A lone tyrosine sits in a loop at the edge of this site, beside a set of helices rich in isoleucine and leucine. It belongs to the target, the ribosomal processing cysteine protease Prp from Mycoplasmatota.

Target sequence: MTKATFDYQIPESIRFEIVGHAHFAKKGQDIVCSAISTAVFTTLNLLDNILEKEQYQLNSDEQKGIIQYAIKEPHEIVIKIVDNLYRILAMIAEDYPNNLKLTKKIAQN

The starting design is a helical minibinder of 66 residues: PIIEYLIEALKNLIVLQLEIEGGKKAKEAVGRILDVLEKEFRENFPDPEEIAKIIDELVEEILKEQ

Modelled complex:
Amino acid sequence: MTKATFDYQIPESIRFEIVGHAHFAKKGQDIVCSAISTAVFTTLNLLDNILEKEQYQLNSDEQKGIIQYAIKEPHEIVIKIVDNLYRILAMIAEDYPNNLKLTKKIAQN
Amino acid sequence: PIIEYLIEALKNLIVLQLEIEGGKKAKEAVGRILDVLEKEFRENFPDPEEIAKIIDELVEEILKEQ
């Protein structure tokens, strides 16, 4: 099972984390694993192309299957890119709840 | 329906890239997307070449709107 968390609680920043990706990819020569991986990595590739190094932090551990991404002061287009990733993962989680659990954290108040 | 979800998400990424830097950079971004698709679907997806064709056609259509 892959767990994805999108965290908007901190003002003027976005954080997201994908856990279990490598484990799922290794066991899943299946289409759900491939779709999740493709969506995540294509999004990271686009973000890497448009964000300056001081705007974000990426932590990854292939052995533990962890990707952690944090963006400070994201421009509107960056917000749309992250929302696009959230939306595809939400559709996958709805149809494949045993493969992906998705959480969105937003500030209360 | 998961492939359809993914294609829609990838199409949206291409549109967003076009909004940022225009057609030349969008074409490079599509090339990178196709590379990821080939790696992730090569043995798991029945016809990754068909998906690549769909994405390639979307890129051409987007570039024509330039």

Every structure and outcome here is a computed prediction, and none is a measurement. Each step changes the template, the best design so far, and is judged against it.

## Step 1: L6A

Leu6, in the binder's first helix, packs against the target's Ala35, Thr38 and Ala39. With alanine in its place, the modelled interaction gets much weaker, and no reliable binding arrangement emerges. These target side chains are short, so the binder probably needs leucine's reach to fill the space above them.

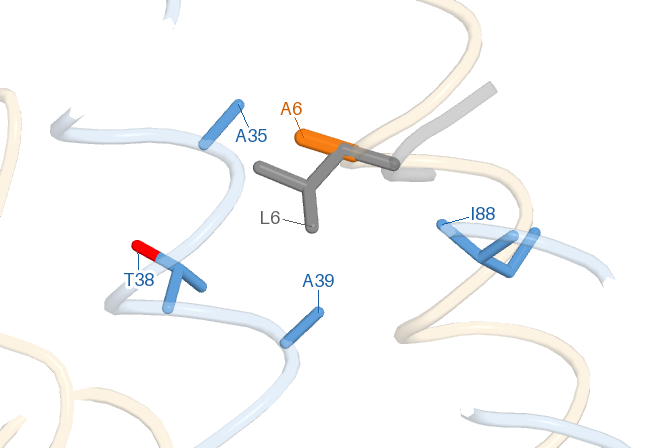
L6A near target Ala35, Thr38 and Ala39, with the old side chain gray, the new one orange and target residues blue. The close-ups each come from a single predicted structure, whose polar contacts are dashed; the discussion ignores those that don't recur across predictions.

## Step 2: L16D

Further along that helix, Leu16 lies against target Ile77, Lys80 and Ile81. Aspartate weakens the modelled interaction and leaves the binder's placement uncertain. Although it could in principle pair with the lysine, putting a charge between two isoleucines likely costs more than that returns.

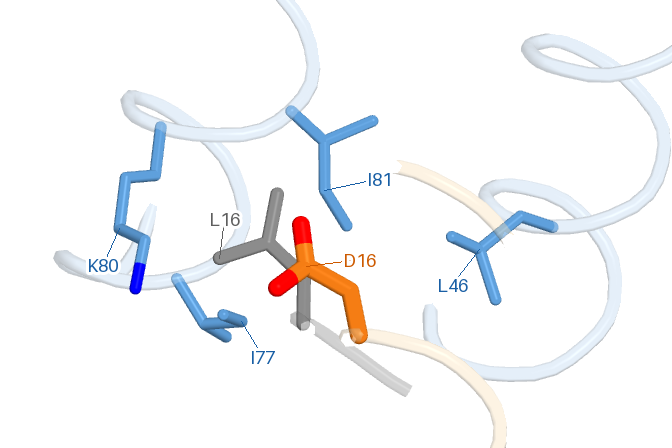
L16D with target Ile77, Lys80 and Ile81.

## Step 3: Y5S and F41Y

Binder Tyr5 covers target Ile88 and Met91 and hydrogen-bonds to Asp95. Binder Phe41, in the second helix, meets target Ile31, Ser34 and Ala35. Together the changes give a weaker modelled interaction, with no dependable docking. The added hydroxyl at position 41 may be awkward to bury, but this step cannot separate the two effects.

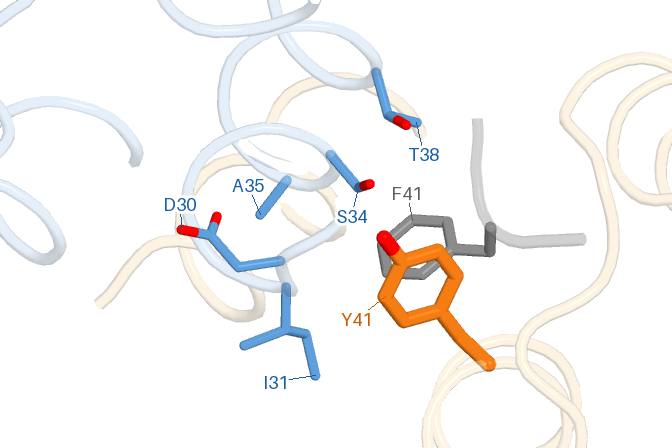
F41Y, laid onto the earlier design's pose, with target Ile31, Ser34 and Ala35.

## Step 4: L6I

Binder Leu6, over target Ala35, Thr38 and Ala39, now becomes its isomer. The modelled interaction gets weaker, and the position of the binder is unresolved. Isoleucine is just as hydrophobic but branches nearer the backbone, which suggests that shape matters here.

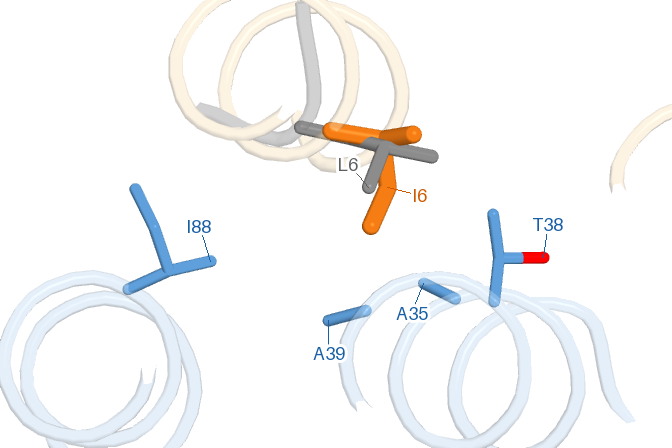
L6I with target Ala35, Thr38, Ala39 and Ile88.

## Step 5: I2K and E8S

Binder Ile2 nestles among the target's Ile31, Val32, Ala35, Ile92 and Tyr96, while binder Glu8 has no lasting contact. A much weaker modelled interaction follows, without a trustworthy pose. Lysine in a nonpolar pocket is the likelier cause, though serine may also loosen the helix.

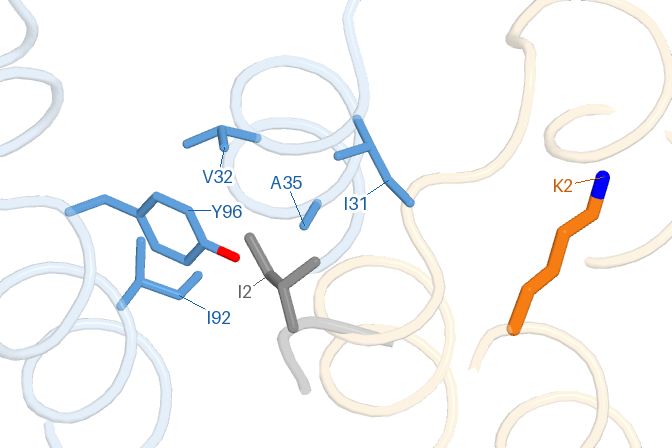
I2K, laid onto the earlier design's pose, with target Ile31, Val32, Ala35, Ile92 and Tyr96.

## Step 6: I2Q

This time only binder Ile2 changes, in its pocket beside target Tyr96. Again the modelled interaction gets much weaker, and the binder finds no convincing placement. Glutamine is neutral, so the pocket appears to reject polar groups even when they carry no charge.

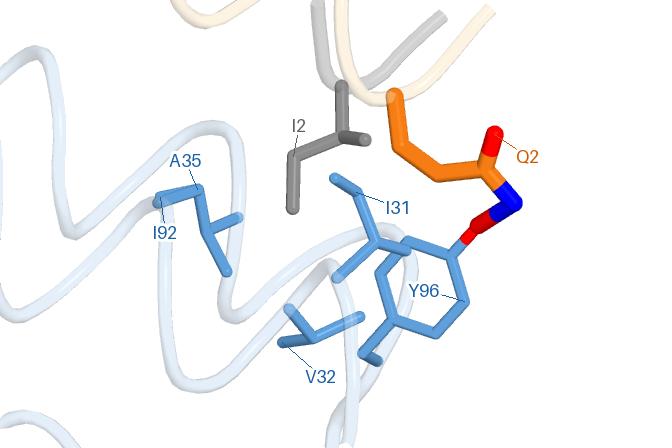
I2Q with target Ile31, Val32, Ala35, Ile92 and Tyr96.

## Step 7: L10Q and L13K

Binder Leu10 and Leu13, a helical turn apart, both rest on target Thr42. Replacing them weakens the modelled interaction greatly, leaving no reliable pose. Two polar side chains probably break the helix's hydrophobic stripe, although neither can be blamed individually.

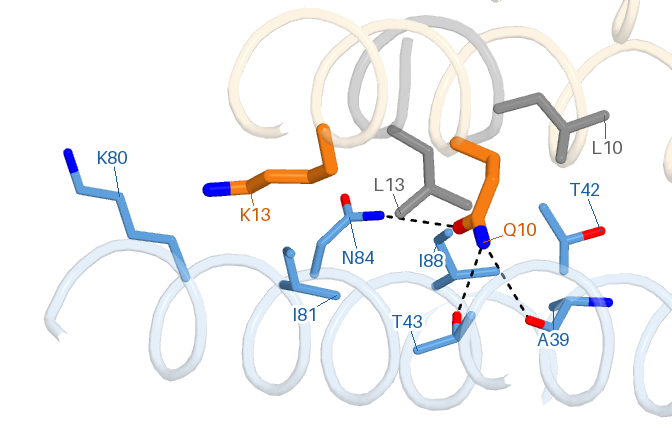
L10Q and L13K with target Ala39, Thr42, Ile81 and Asn84.

## Step 8: Q17A

Binder Gln17 leans on target Leu46. With alanine, the modelled interaction gets stronger, and Q17A enters the template. Ala17 still touches Leu46, plausibly gaining by removing an amide from a nonpolar surface and by favoring the helix. The second helix also adjusts, with binder Leu37 moving from target Thr38 to Thr42.

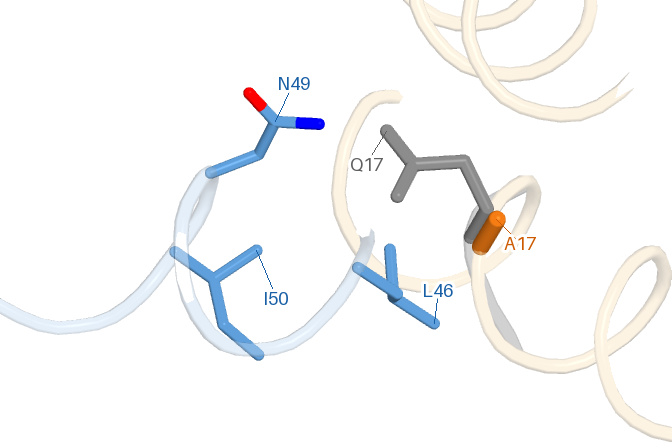
Q17A with target Leu46, Asn49 and Ile50.

## Step 9: A17L and E43Q

In the template, Ala17 contacts target Leu46 and Glu43 contacts target Lys27. The pair makes the modelled interaction weaker. Leu17 keeps the Leu46 contact, whereas Gln43 only brushes target Ala25 and Gly28. Crowding at position 17 or the lost negative charge near Lys27 could be responsible. A new salt bridge from binder Glu8 to target Arg87 does not compensate.

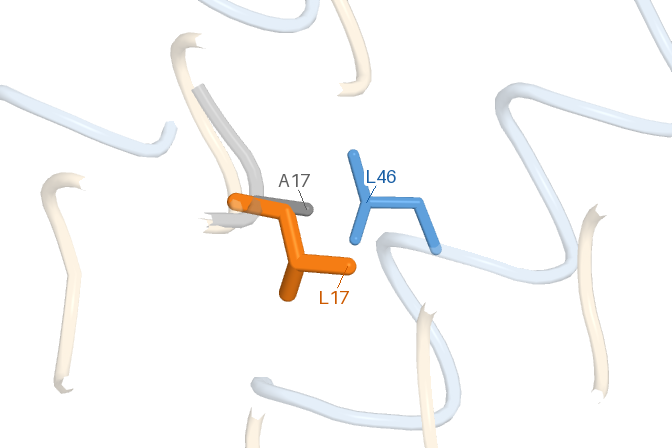
A17L with target Leu46.

## Step 10: L6F

An aromatic ring replaces binder Leu6 above target Ala35, Thr38 and Ala39. The modelled interaction becomes much weaker, and no clear docking survives. Smaller, differently branched and larger side chains have all lost ground here, pointing to a space closely fitted to leucine.

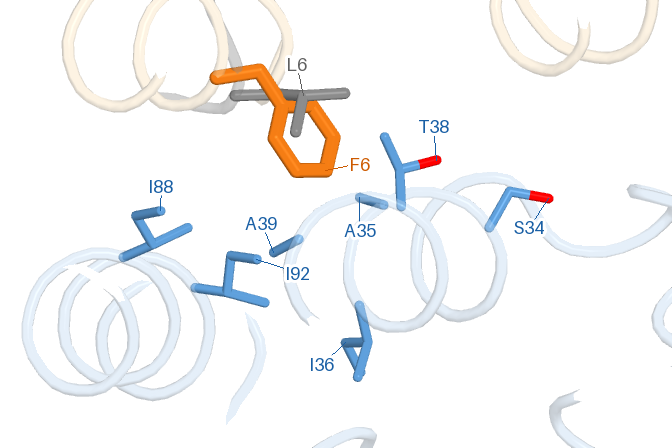
L6F with target Ala35, Thr38, Ala39 and Ile88.

## Step 11: I2V

Binder Ile2, in the pocket running from target Ile31 to Tyr96, is shortened by one carbon. The modelled interaction stays about the same, and the template keeps isoleucine. Val2 gives up target Val32 and Ala35 but retains Ile31, Ile92 and Tyr96. Nonpolar character seems to matter more here than complete filling.

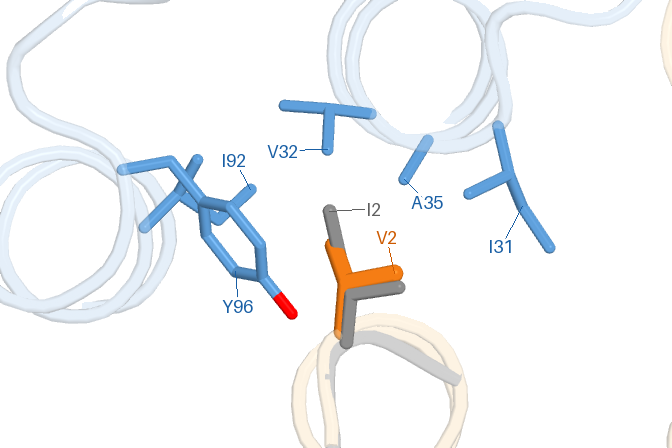
I2V with target Ile31, Val32, Ala35, Ile92 and Tyr96.

## Step 12: A9F and F45N

Binder Ala9 touches target Ile88 and makes a backbone hydrogen bond with Asn84. Binder Phe45, in a loop, lies on target Ile31, Ser34 and Ala35. The result is a stronger modelled interaction, and both changes are carried forward.

The binder shifts its position. Phe9 preserves alanine's contacts and adds packing on target Ala39 and Asn84, while the binder's Asn45 has no steady partner. The ring plausibly fills spare room between target helices, but its contribution is not isolated.

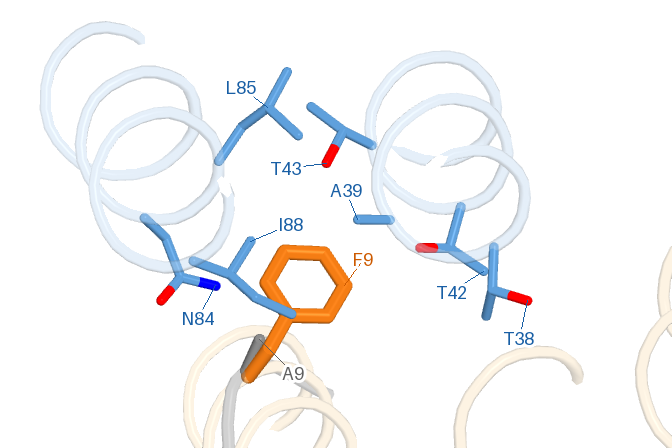
A9F with target Ala39, Asn84, Leu85 and Ile88.

## Step 13: Y5K

Binder Tyr5 still packs on target Ile88 and Met91 and hydrogen-bonds to Asp95. Lysine makes the modelled interaction weaker. It keeps Met91 and forms a salt bridge with Asp95, but the pose shifts, and both it and binder Leu6 lose Ile88. A probably exposed ion pair seems too little to offset that rearrangement.

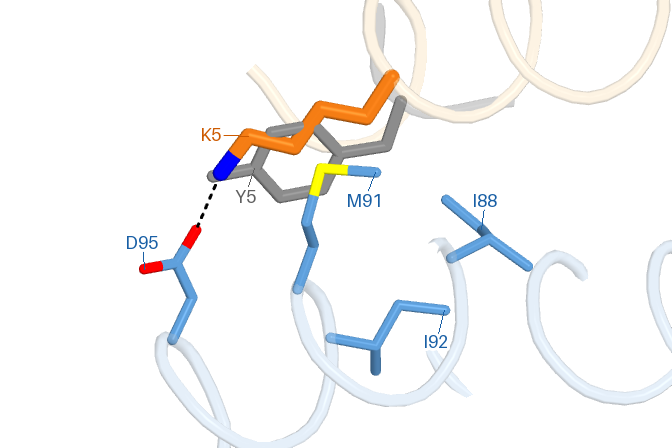
Y5K with target Ile88, Met91 and Asp95.

## Step 14: A52D

Ala52, in the binder's third helix, sits against target Gly28 and Ile31. The modelled interaction weakens with aspartate. The binder moves, Asp52 finds no regular contact, and binder Asp56 loses its hydrogen bonds to target Gly28 and Ser34. A carboxylate may be poorly suited to so close a nonpolar contact.

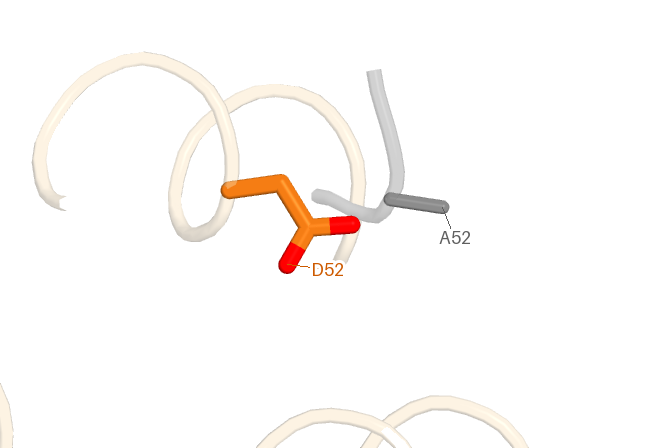
A52D, with the old binder laid onto the new pose and no target residue near enough to draw.

## Step 15: K25L and D47P

Both binder residues lie in loops: Lys25 grazes target Asn49, and Asp47 has no persistent contact. The modelled interaction gets stronger, so the template takes both. Neither new side chain holds steadily to the target, but the pose shifts, bringing binder Phe9 onto target Leu85 and binder Ile20 onto target Leu46. Proline might stiffen its loop, though the contacts do not establish a cause.

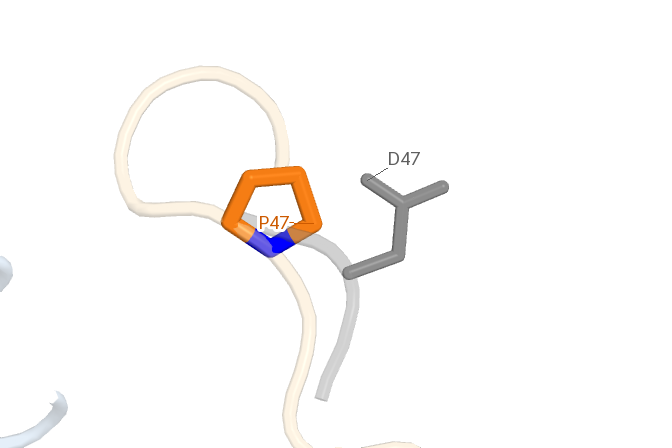
D47P, with the old binder laid onto the new pose and no target residue near enough to draw.

## Step 16: N44V and A52G

Binder Asn44 has no stable contact, and binder Ala52 now packs on the target's Phe41. These changes leave the modelled interaction weaker. Val44 merely skims target Gly28 and Ser34, Gly52 loses contact, and the pose shifts, breaking the hydrogen bond from binder Asn12 to target Asn84. Both new residues are relatively poor helix formers, so either may contribute.

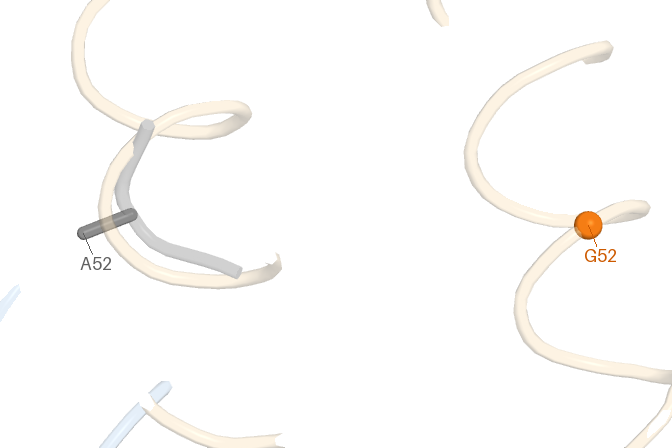
A52G, with the old binder laid onto the new pose and no target residue near enough to draw.

## Step 17: Y5S

Binder Tyr5, against target Ile88, Met91 and Asp95, now becomes serine on its own. The modelled interaction strengthens, and Y5S joins the template. Ser5 only grazes Ile88 and Met91, but binder Leu6 regains target Ala35 and binder Ile51 reaches target Thr42, while some other packing is lost.

A small side chain may let the binder settle differently. Step 3 included the same change, but with F41Y and on an earlier template, so its outcome did not describe serine alone.

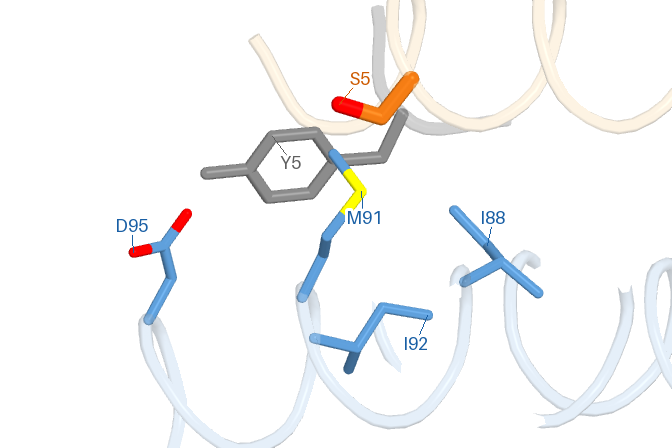
Y5S with target Ile88, Met91 and Asp95.

## Step 18: S5K and D56N

Binder Ser5 lightly touches target Ile88 and Met91, and binder Asp56 hydrogen-bonds to the target's Asn45. The modelled interaction is essentially unchanged, and the template stands. Lys5 packs on Met91 and forms a salt bridge with Asp95, while Asn56 only brushes target Asn45 and Asn49. The effects may cancel, or both may be small.

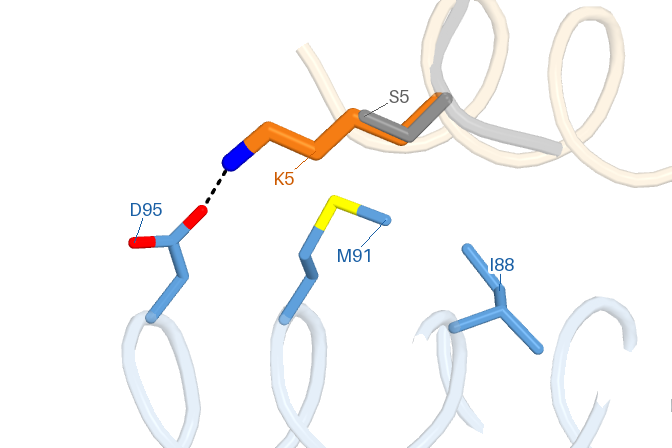
S5K with target Ile88, Met91 and Asp95.

## The final design

The best design comes from step 17 and carries Y5S, A9F, Q17A, K25L, F45N and D47P. Its modelled interaction is much stronger than the starting design's, and its interface is predicted with confidence.

Final sequence: PIIESLIEFLKNLIVLALEIEGGKLAKEAVGRILDVLEKEFRENNPPPEEIAKIIDELVEEILKEQ

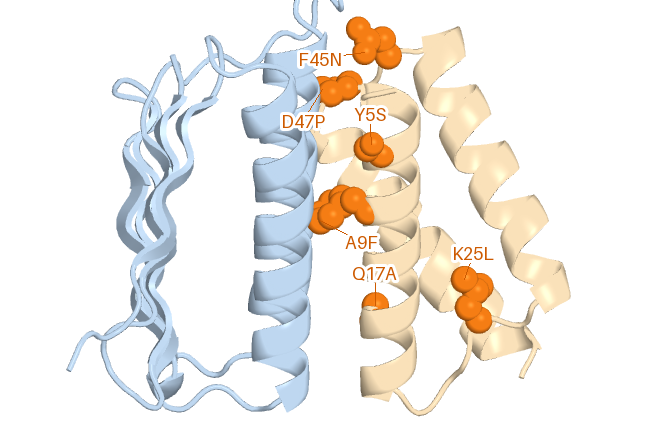
The final complex, with the target pale blue, the binder pale orange and side chains that differ from the start as orange spheres.

## What this target wants

The predictions favor a hydrophobic stripe along the binder's first helix. Position 2 needs isoleucine or valine for the pocket at target Tyr96, and position 6 prefers leucine over Ala35 and Thr38. Phenylalanine at 9, introduced with F45N, fits against target Ala39, Asn84 and Ile88. Leucines at 10 and 13 cover target Thr42, and leucine at 16 meets Ile77 and Ile81.

Small side chains are favored at binder position 17, facing target Leu46, and in the final setting at position 5. The third helix supplies further contact, with binder Pro48, Ile51 and Ala52 lying along the target helix from Ser37 to Asn45.

The predictions argue against polar or charged replacements in the stripe, against resizing or reshaping Leu6, and against aspartate at 52. Salt bridges at the rim bring no evident predicted gain in the variants that add them, so nonpolar fit deserves attention first.